Q: The target is a bacterial four helix bundle protein, with this sequence: MVTKRSIVQDMAIKFALEIISLYKFLVKEKEFVISKQLLKSGTSIGANISEALAGQSRKDFIAKMSISSKEARETKYWLFLLQESQLVKYDFTKEIAACDEIVRLLTAIVKTSQSTQN

The starting design is a 90-residue minibinder: MSMSHEEFIKALMALEAMLNTVLKANQGMPIEDAKREIREIAEKAGNGKAKEYADLLVRRLDLEKAGKNDEATDVLFEVFTDVPEEVKKQ

Backbone model:
């Protein structure tokens, strides 16, 4: 089956599924506060990319990609807090690295969409 | 036509690298050098998605060379909002 989805959307969907899985693990470990924030911001990344790809103007695309970038940075923050706090025994290195790649890519997309010069 | 995890990551890394090359061109890298670098990134990634994005970003650089900066900026918008169907030929 051939799909028209962008590689960026596929990245965000895969990340969102990983975040949902991580959320379920954290809830099982009785972490109910940061896990909710993580779920919200982590799944919002892909939701905003999906809205950007359905957008009808360059301005709307840039706005939605910028919101997605903000959500990715927030998600990285929650992952970092979980890693550093040791509230749960788990190595978040992979999730942090995946989130960082998303932040870098979305930043590059937004910058190249805004202008061809400094 | 699904990608392995490794191929998927390589395509994403290639896209990020190519976008950063476009930004370097905006900051003074000669456009022909930027086009060469983009093609090398796609060649090293070795997959159709990286090649597709490389072709579009070379077109963006050609638009910049022609002084069509607004059209050059629109390339990512057009790429991501109207992705062509990828069809495997027999």
């Amino acid at each position: 089956m051939v799909t028209k989805r962008s590689i960026v959307q596929d990245m965000a969907i895969k990340f969102a599924l990983e975040i949902i899985s991580l959320y379920k693990f954290l809830v099982k470990e009785k972490e109910f506060v940061i896990s909710k924030q993580l779920l919200k911001s982590g799944t919002s990344i892909g939701a905003n990319i999906s809205e950007a790809l359905a957008g009808q103007s360059r301005k709307d695309f840039i706005a939605k990609m910028s919101i997605s970038s903000k959500e990715a940075r927030e998600t990285k923050y929650w992952l970092f807090l979980l890693q550093e706090s040791q509230l749960v025994k788990y190595d978040f290195t992979k999730e942090i690295a995946a989130c960082d790649e998303i932040v870098r890519l979305l930043t590059a997309i937004v910058k190249t969409s805004q202008s061809t010069q400094n | 036509m699904s990608m392995s995890h490794e191929e998927f990551i390589k395509a994403l890394m290639a896209l990020e690298a190519m976008l950063n090359t476009v930004l370097k061109a905006n900051q003074g890298m000669p456009i022909e050098d930027a086009k060469r670098e983009i093609r090398e990134i796609a060649e090293k990634a070795g997959n159709g998605k990286a090649k597709e994005y490389a072709d579009l970003l070379v077109r963006r650089l050609d638009l910049e060379k022609a002084g069509k900066n607004d059209e050059a900026t629109d390339v990512l918008f057009e790429v991501f909002t109207d992705v062509p169907e990828e069809v495997k030929k027999q």

Where on the target does it sit?

A: Across a mostly helical surface. Binder helix 1 runs from target I7 and M11 past R104 and L105 to T112, helix 4 covers target L53, R58 and F61, and helix 3 reaches target I7 and T116. All the structures and binding effects described here are computed predictions, not laboratory measurements.

Q: What happens to a binder mutant with E16N, N26H and L76H?

A: Predicted binding is far weaker. Originally, binder E16 forms a salt bridge with target R104, N26 grazes target S115, and L76 rests on target T112. The mutant cannot be placed reliably, so its contacts are unknown. Losing both a charge pair and a hydrophobic side chain is a plausible cause.

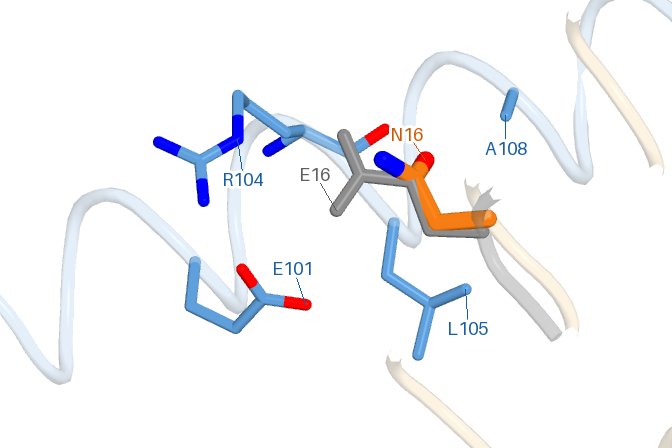
Binder change E16N is overlaid on the earlier pose, with the old side chain gray, the new one orange, and target E101, R104, L105 and A108 blue. Here and below, any dashes link polar atoms that lie close in one sampled model; only those that persist from model to model count as bonds in the text.

Q: What about N69Q, in helix 4?

A: It is predicted to weaken binding. Binder N69 lies against target T116, whereas the longer glutamine only brushes it. Binder E64 also loses T116 and F80 loses target V8, suggesting a wider shift. The starting design remains the current lead.

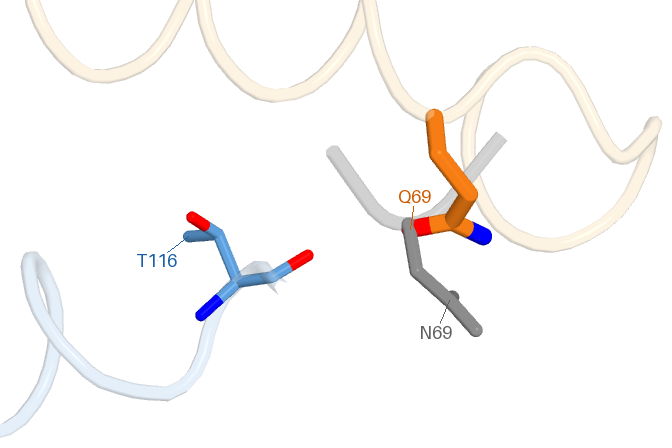
Binder change N69Q is shown beside target T116.

Q: And M13R together with R60Y?

A: Predicted affinity rises, and this mutant becomes the current lead. In helix 1, M13 hardly reaches target E101, but arginine forms a salt bridge with it. In helix 3, R60 hydrogen bonds to the backbone of target T112, while tyrosine instead lies against target T116 and hydrogen bonds to it. Either new interaction could account for the gain.

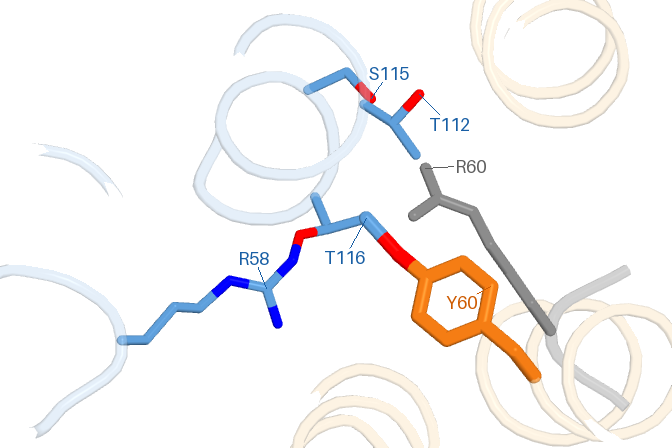
Binder change R60Y is shown with target R58, T112, S115 and T116.

Q: How do Y53M and F77D fare on that background?

A: Predicted affinity falls sharply. Binder Y53 contacts target I7 and binder F77 contacts target F61, but neither replacement keeps a lasting contact. Aspartate is probably a poor neighbour for a phenyl ring, though its effect cannot be separated from that of Y53M.

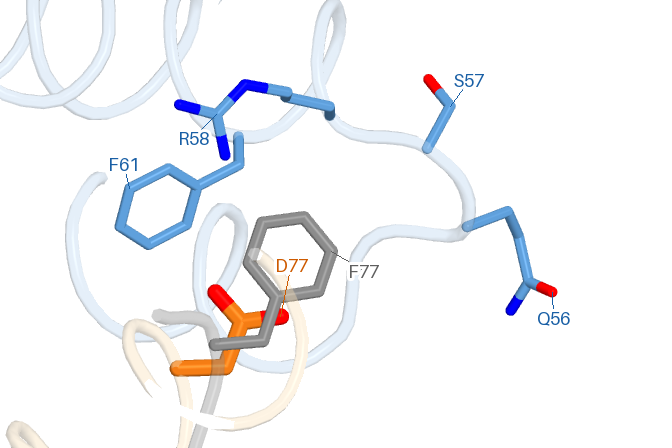
Binder change F77D is shown with target Q56, S57, R58 and F61.

Q: What does N69Q do in the current lead?

A: Predicted binding is essentially unchanged, and the change is not kept. Here binder N69 has no stable partner, and glutamine only skims target R58 and T116. That may explain the difference from before: the asparagine no longer has a contact to lose.

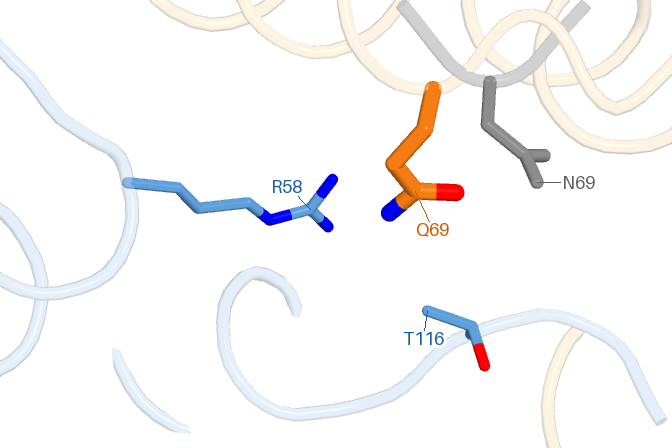
Binder change N69Q is shown with target R58 and T116.

Q: What comes of N20E with T81K?

A: The pair is predicted to weaken binding greatly. Binder N20 and T81 make only glancing contact with target A108 and L53, respectively, and the mutant has no dependable placement. Both target residues are nonpolar, so setting charges beside them may be costly even where the original contact is light.

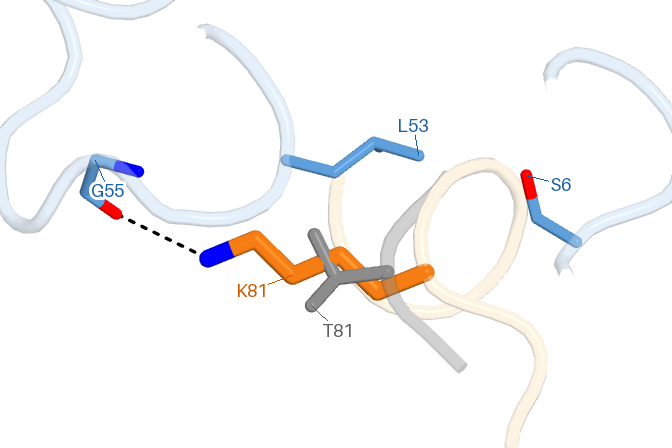
Binder change T81K is shown with target S6, L53 and G55.

Q: And T73S, in helix 4?

A: Predicted binding is stronger, making this the current lead. Binder T73 both presses against target R58 and hydrogen bonds to it; serine keeps just the hydrogen bond. Binder D74 gains a salt bridge to R58 and L76 reaches target T116, while helix 1 gains and loses contacts around target T112. Removing the methyl group may let R58 settle more favorably.

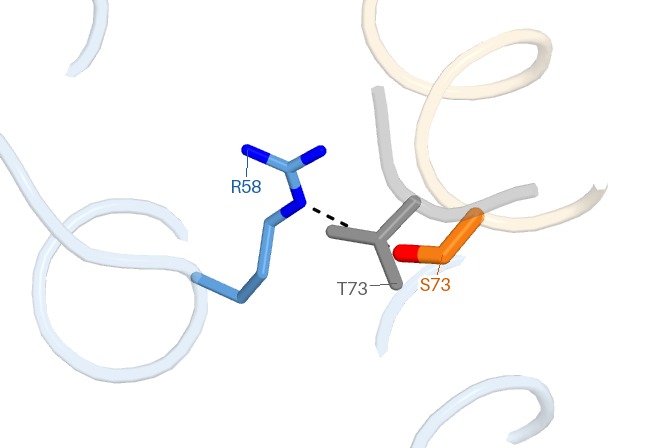
Binder change T73S is shown beside target R58.

Q: What about F8K plus F77Y?

A: Predicted affinity stays about level, so the current lead stands. Binder F8 touches target I7, D10, M11 and K14; lysine keeps I7 and forms a salt bridge with D10. Tyrosine at binder position 77 retains target R58 but loses target F61. A gain and a loss may be cancelling.

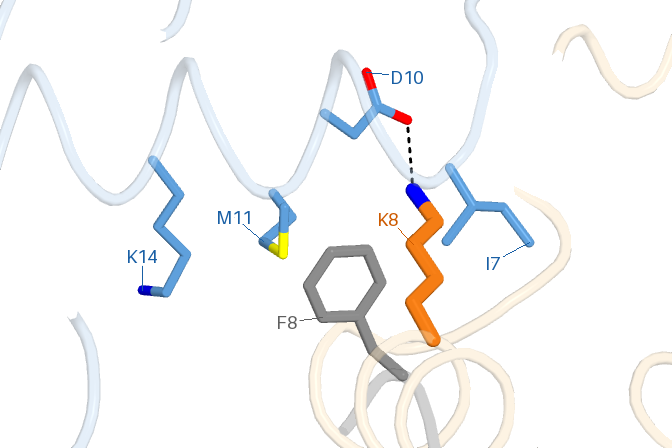
Binder change F8K is shown with target I7, D10, M11 and K14.

Q: How does a mutant with Y60E, F77L and T81N do?

A: Its predicted binding is much weaker. In the current lead, Y60 meets target T116, F77 meets target R58 and F61, and T81 meets target L53. No trustworthy arrangement emerges for the mutant. Removing two aromatic rings and a methyl group probably strips away too much nonpolar surface.

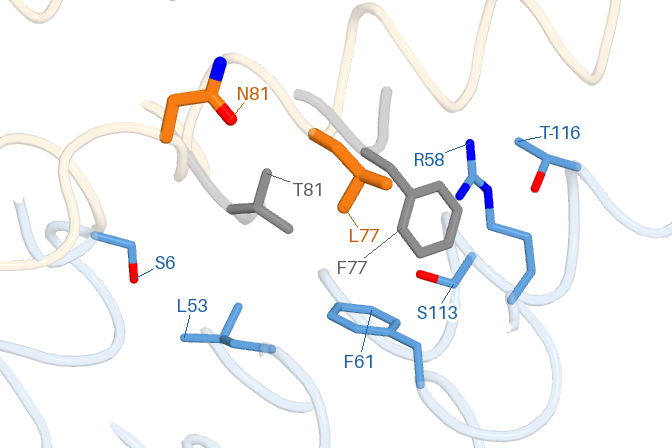
Binder changes F77L and T81N are overlaid on the earlier pose, near target L53, R58 and F61.

Q: What about N26G and S73Q?

A: Predicted affinity falls. Glycine gives up the light touch of binder N26 on target S115, and generally makes helices less stable. Binder Q73 lies against target R58 and T116 but lacks serine's hydrogen bond to R58, and binder F77 loses R58 too. The longer side chain may crowd that arginine.

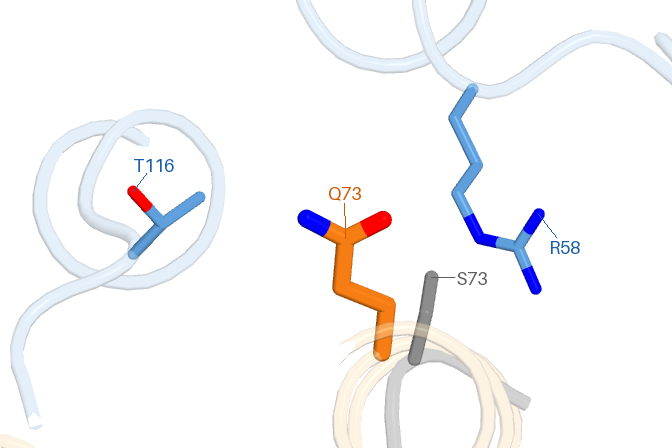
Binder change S73Q is shown with target R58 and T116.

Q: And Y60H, T81V and D82N together?

A: They are predicted to weaken binding. Histidine stays against target T116 and hydrogen bonds to it. Valine only grazes target K4 and L53, where threonine sits firmly on L53. Binder loop residue 82 still touches target S6, but its hydrogen bond moves from the backbone of target I7 to that of R5. These contacts reveal no clear culprit.

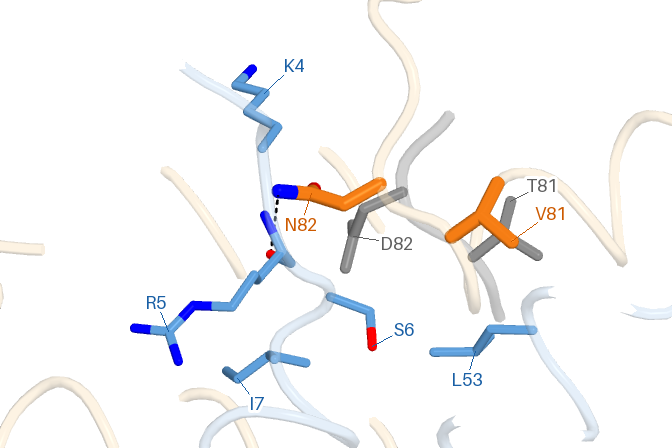
Binder changes D82N and T81V are shown with target K4, R5, S6, I7 and L53.

Q: What happens with D74S and F77Y?

A: Predicted binding is weaker. The salt bridge from binder D74 to target R58 becomes a hydrogen bond from serine, and binder S73 loses its own bond to R58. Tyrosine keeps both of F77's partners here, target R58 and F61, so the poorer polar network seems the likelier cause.

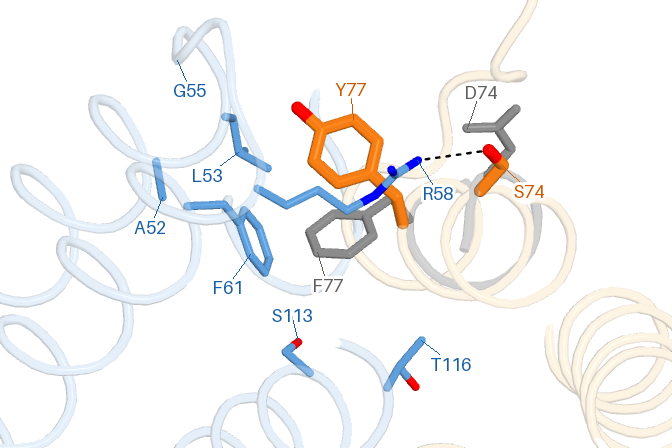
Binder changes F77Y and D74S are shown with target residues including L53, R58 and F61.

Q: How about M1S, F8K and E64L?

A: This combination is predicted to strengthen binding and becomes the current lead. Binder positions 1 and 64 have no lasting target contact before or after. K8 again trades phenylalanine's broad contact for a salt bridge to target D10 while keeping I7. Binder L12 gains target V8 and L105, and binder M3 reaches target I7 as Y53 withdraws. The lysine is a tempting explanation, but no mutant isolates it.

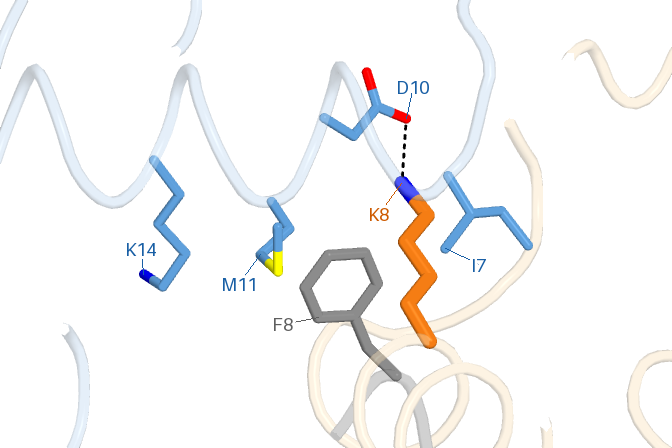
Binder change F8K is shown among target I7, D10, M11 and K14.

Q: What do L12V and L23K, both in helix 1, do?

A: Predicted affinity falls steeply. Binder L12 spans target I7, V8, M11 and L105, whereas the shorter valine reaches only M11 and L105. Binder L23 lies along target K111 and T112, and lysine holds neither, perhaps because K111 repels it. Both changes thin the hydrophobic face of the helix.

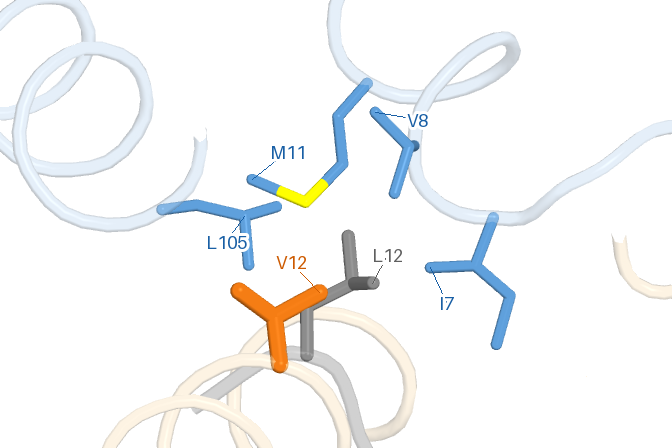
Binder change L12V is shown with target I7, V8, M11 and L105.

Q: And E16V alone?

A: Predicted binding is weaker. Like glutamate, valine touches target R104 and L105, but it cannot form the salt bridge to R104. Binder L15 also loses target L105. This suggests that the position needs its negative charge as well as its bulk.

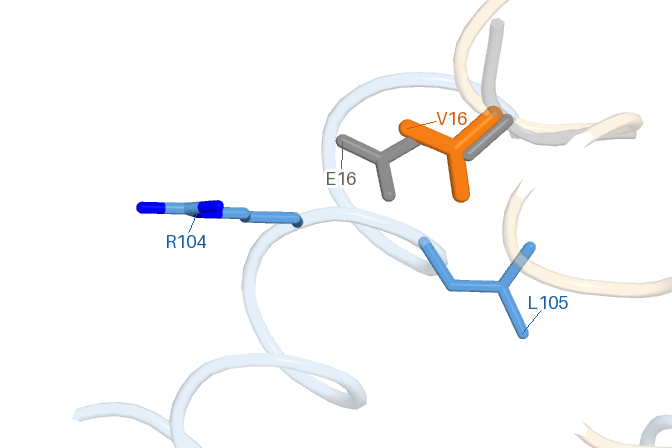
Binder change E16V is shown with target R104 and L105.

Q: What about V58I, in binder helix 3?

A: Predicted affinity holds steady, and the change is not kept. Neither valine nor isoleucine engages the target consistently, so the extra carbon probably makes little difference to the interface.

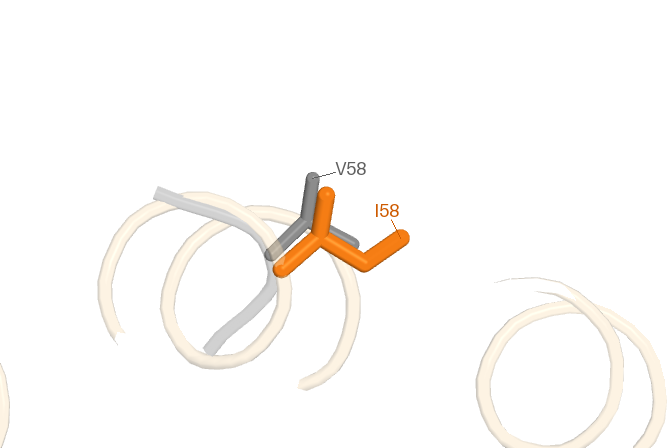
Binder change V58I is shown, with no target residue near enough to draw.

Q: And Y53F, in the same helix?

A: Predicted binding is about the same, so tyrosine stays. Binder Y53 only brushes target I7, while phenylalanine sits against it. Binder M3 loses I7 at the same time, so one nonpolar contact may simply replace another.

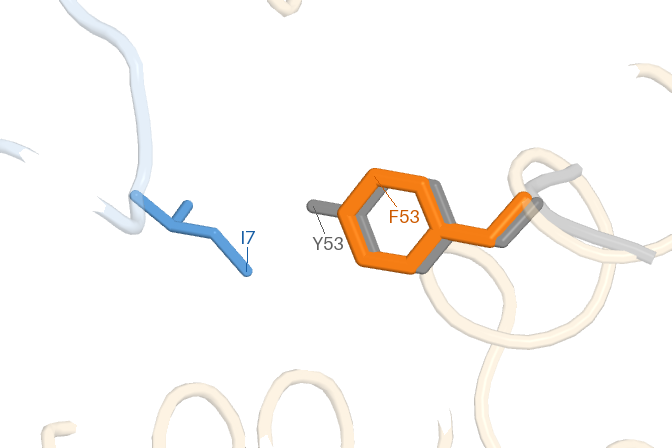
Binder change Y53F is shown beside target I7.

Q: What comes of I9K with D82G?

A: Predicted affinity is effectively unchanged, and neither change is kept. Binder position 9 just skims target E101 with either side chain. Glycine loses D82's contact with target S6 and its hydrogen bond to the backbone of target I7. Those contacts may be dispensable, unless the lysine compensates.

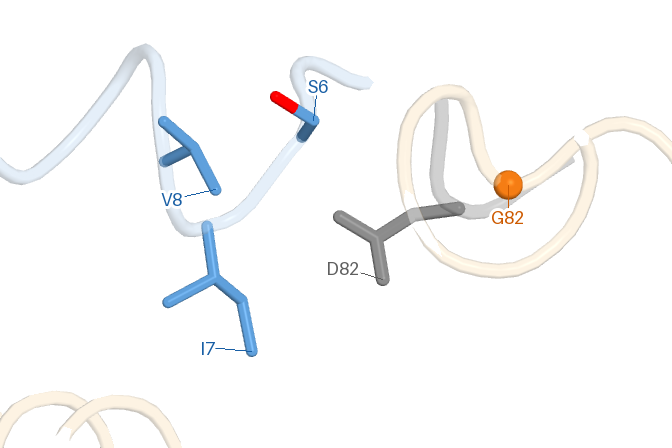
Binder change D82G is shown with target S6, I7 and V8.

Q: Which design is best overall?

A: The one carrying M1S, F8K, M13R, R60Y, E64L and T73S. Its predicted binding is far stronger than the starting design's, and its interface is modelled with confidence. Its sequence is: SSMSHEEKIKALRALEAMLNTVLKANQGMPIEDAKREIREIAEKAGNGKAKEYADLLVRYLDLLKAGKNDEASDVLFEVFTDVPEEVKKQ

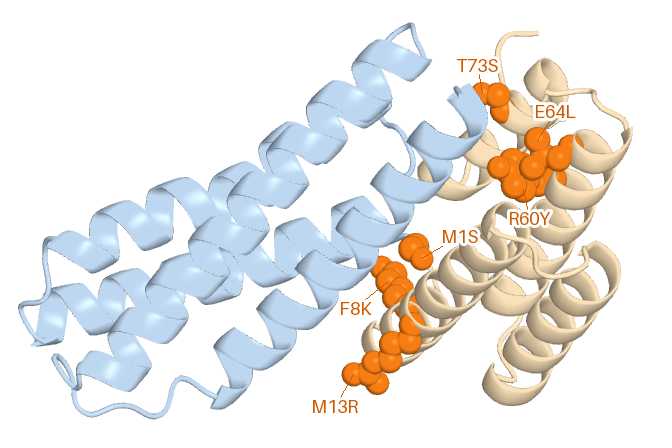
The whole final complex is shown with the target pale blue, the binder pale orange, and side chains that differ from the start as orange spheres.

Q: So what does this target want from a binder?

A: The predictions favor a hydrophobic centre with matched polar partners around it. Binder leucines 12, 15, 19 and 23 cover the target from I7 and M11 through L105 to T112, while binder F77 and F80 meet target F61.

Around that centre, single changes support glutamate at binder position 16, facing target R104, and a small hydrogen-bonding serine at 73, facing target R58. Combined changes suggest, less firmly, lysine at binder position 8 for target D10, arginine at 13 for target E101, tyrosine at 60 for target T116, and aspartate at 74 near target R58, although that last salt bridge is absent from the final model.

The predictions disfavor removing the charge at binder position 16. They also disfavor combinations that shorten binder L12, enlarge S73, or put charges at positions 20, 23, 77 or 81, where the binder lies against largely nonpolar parts of the target.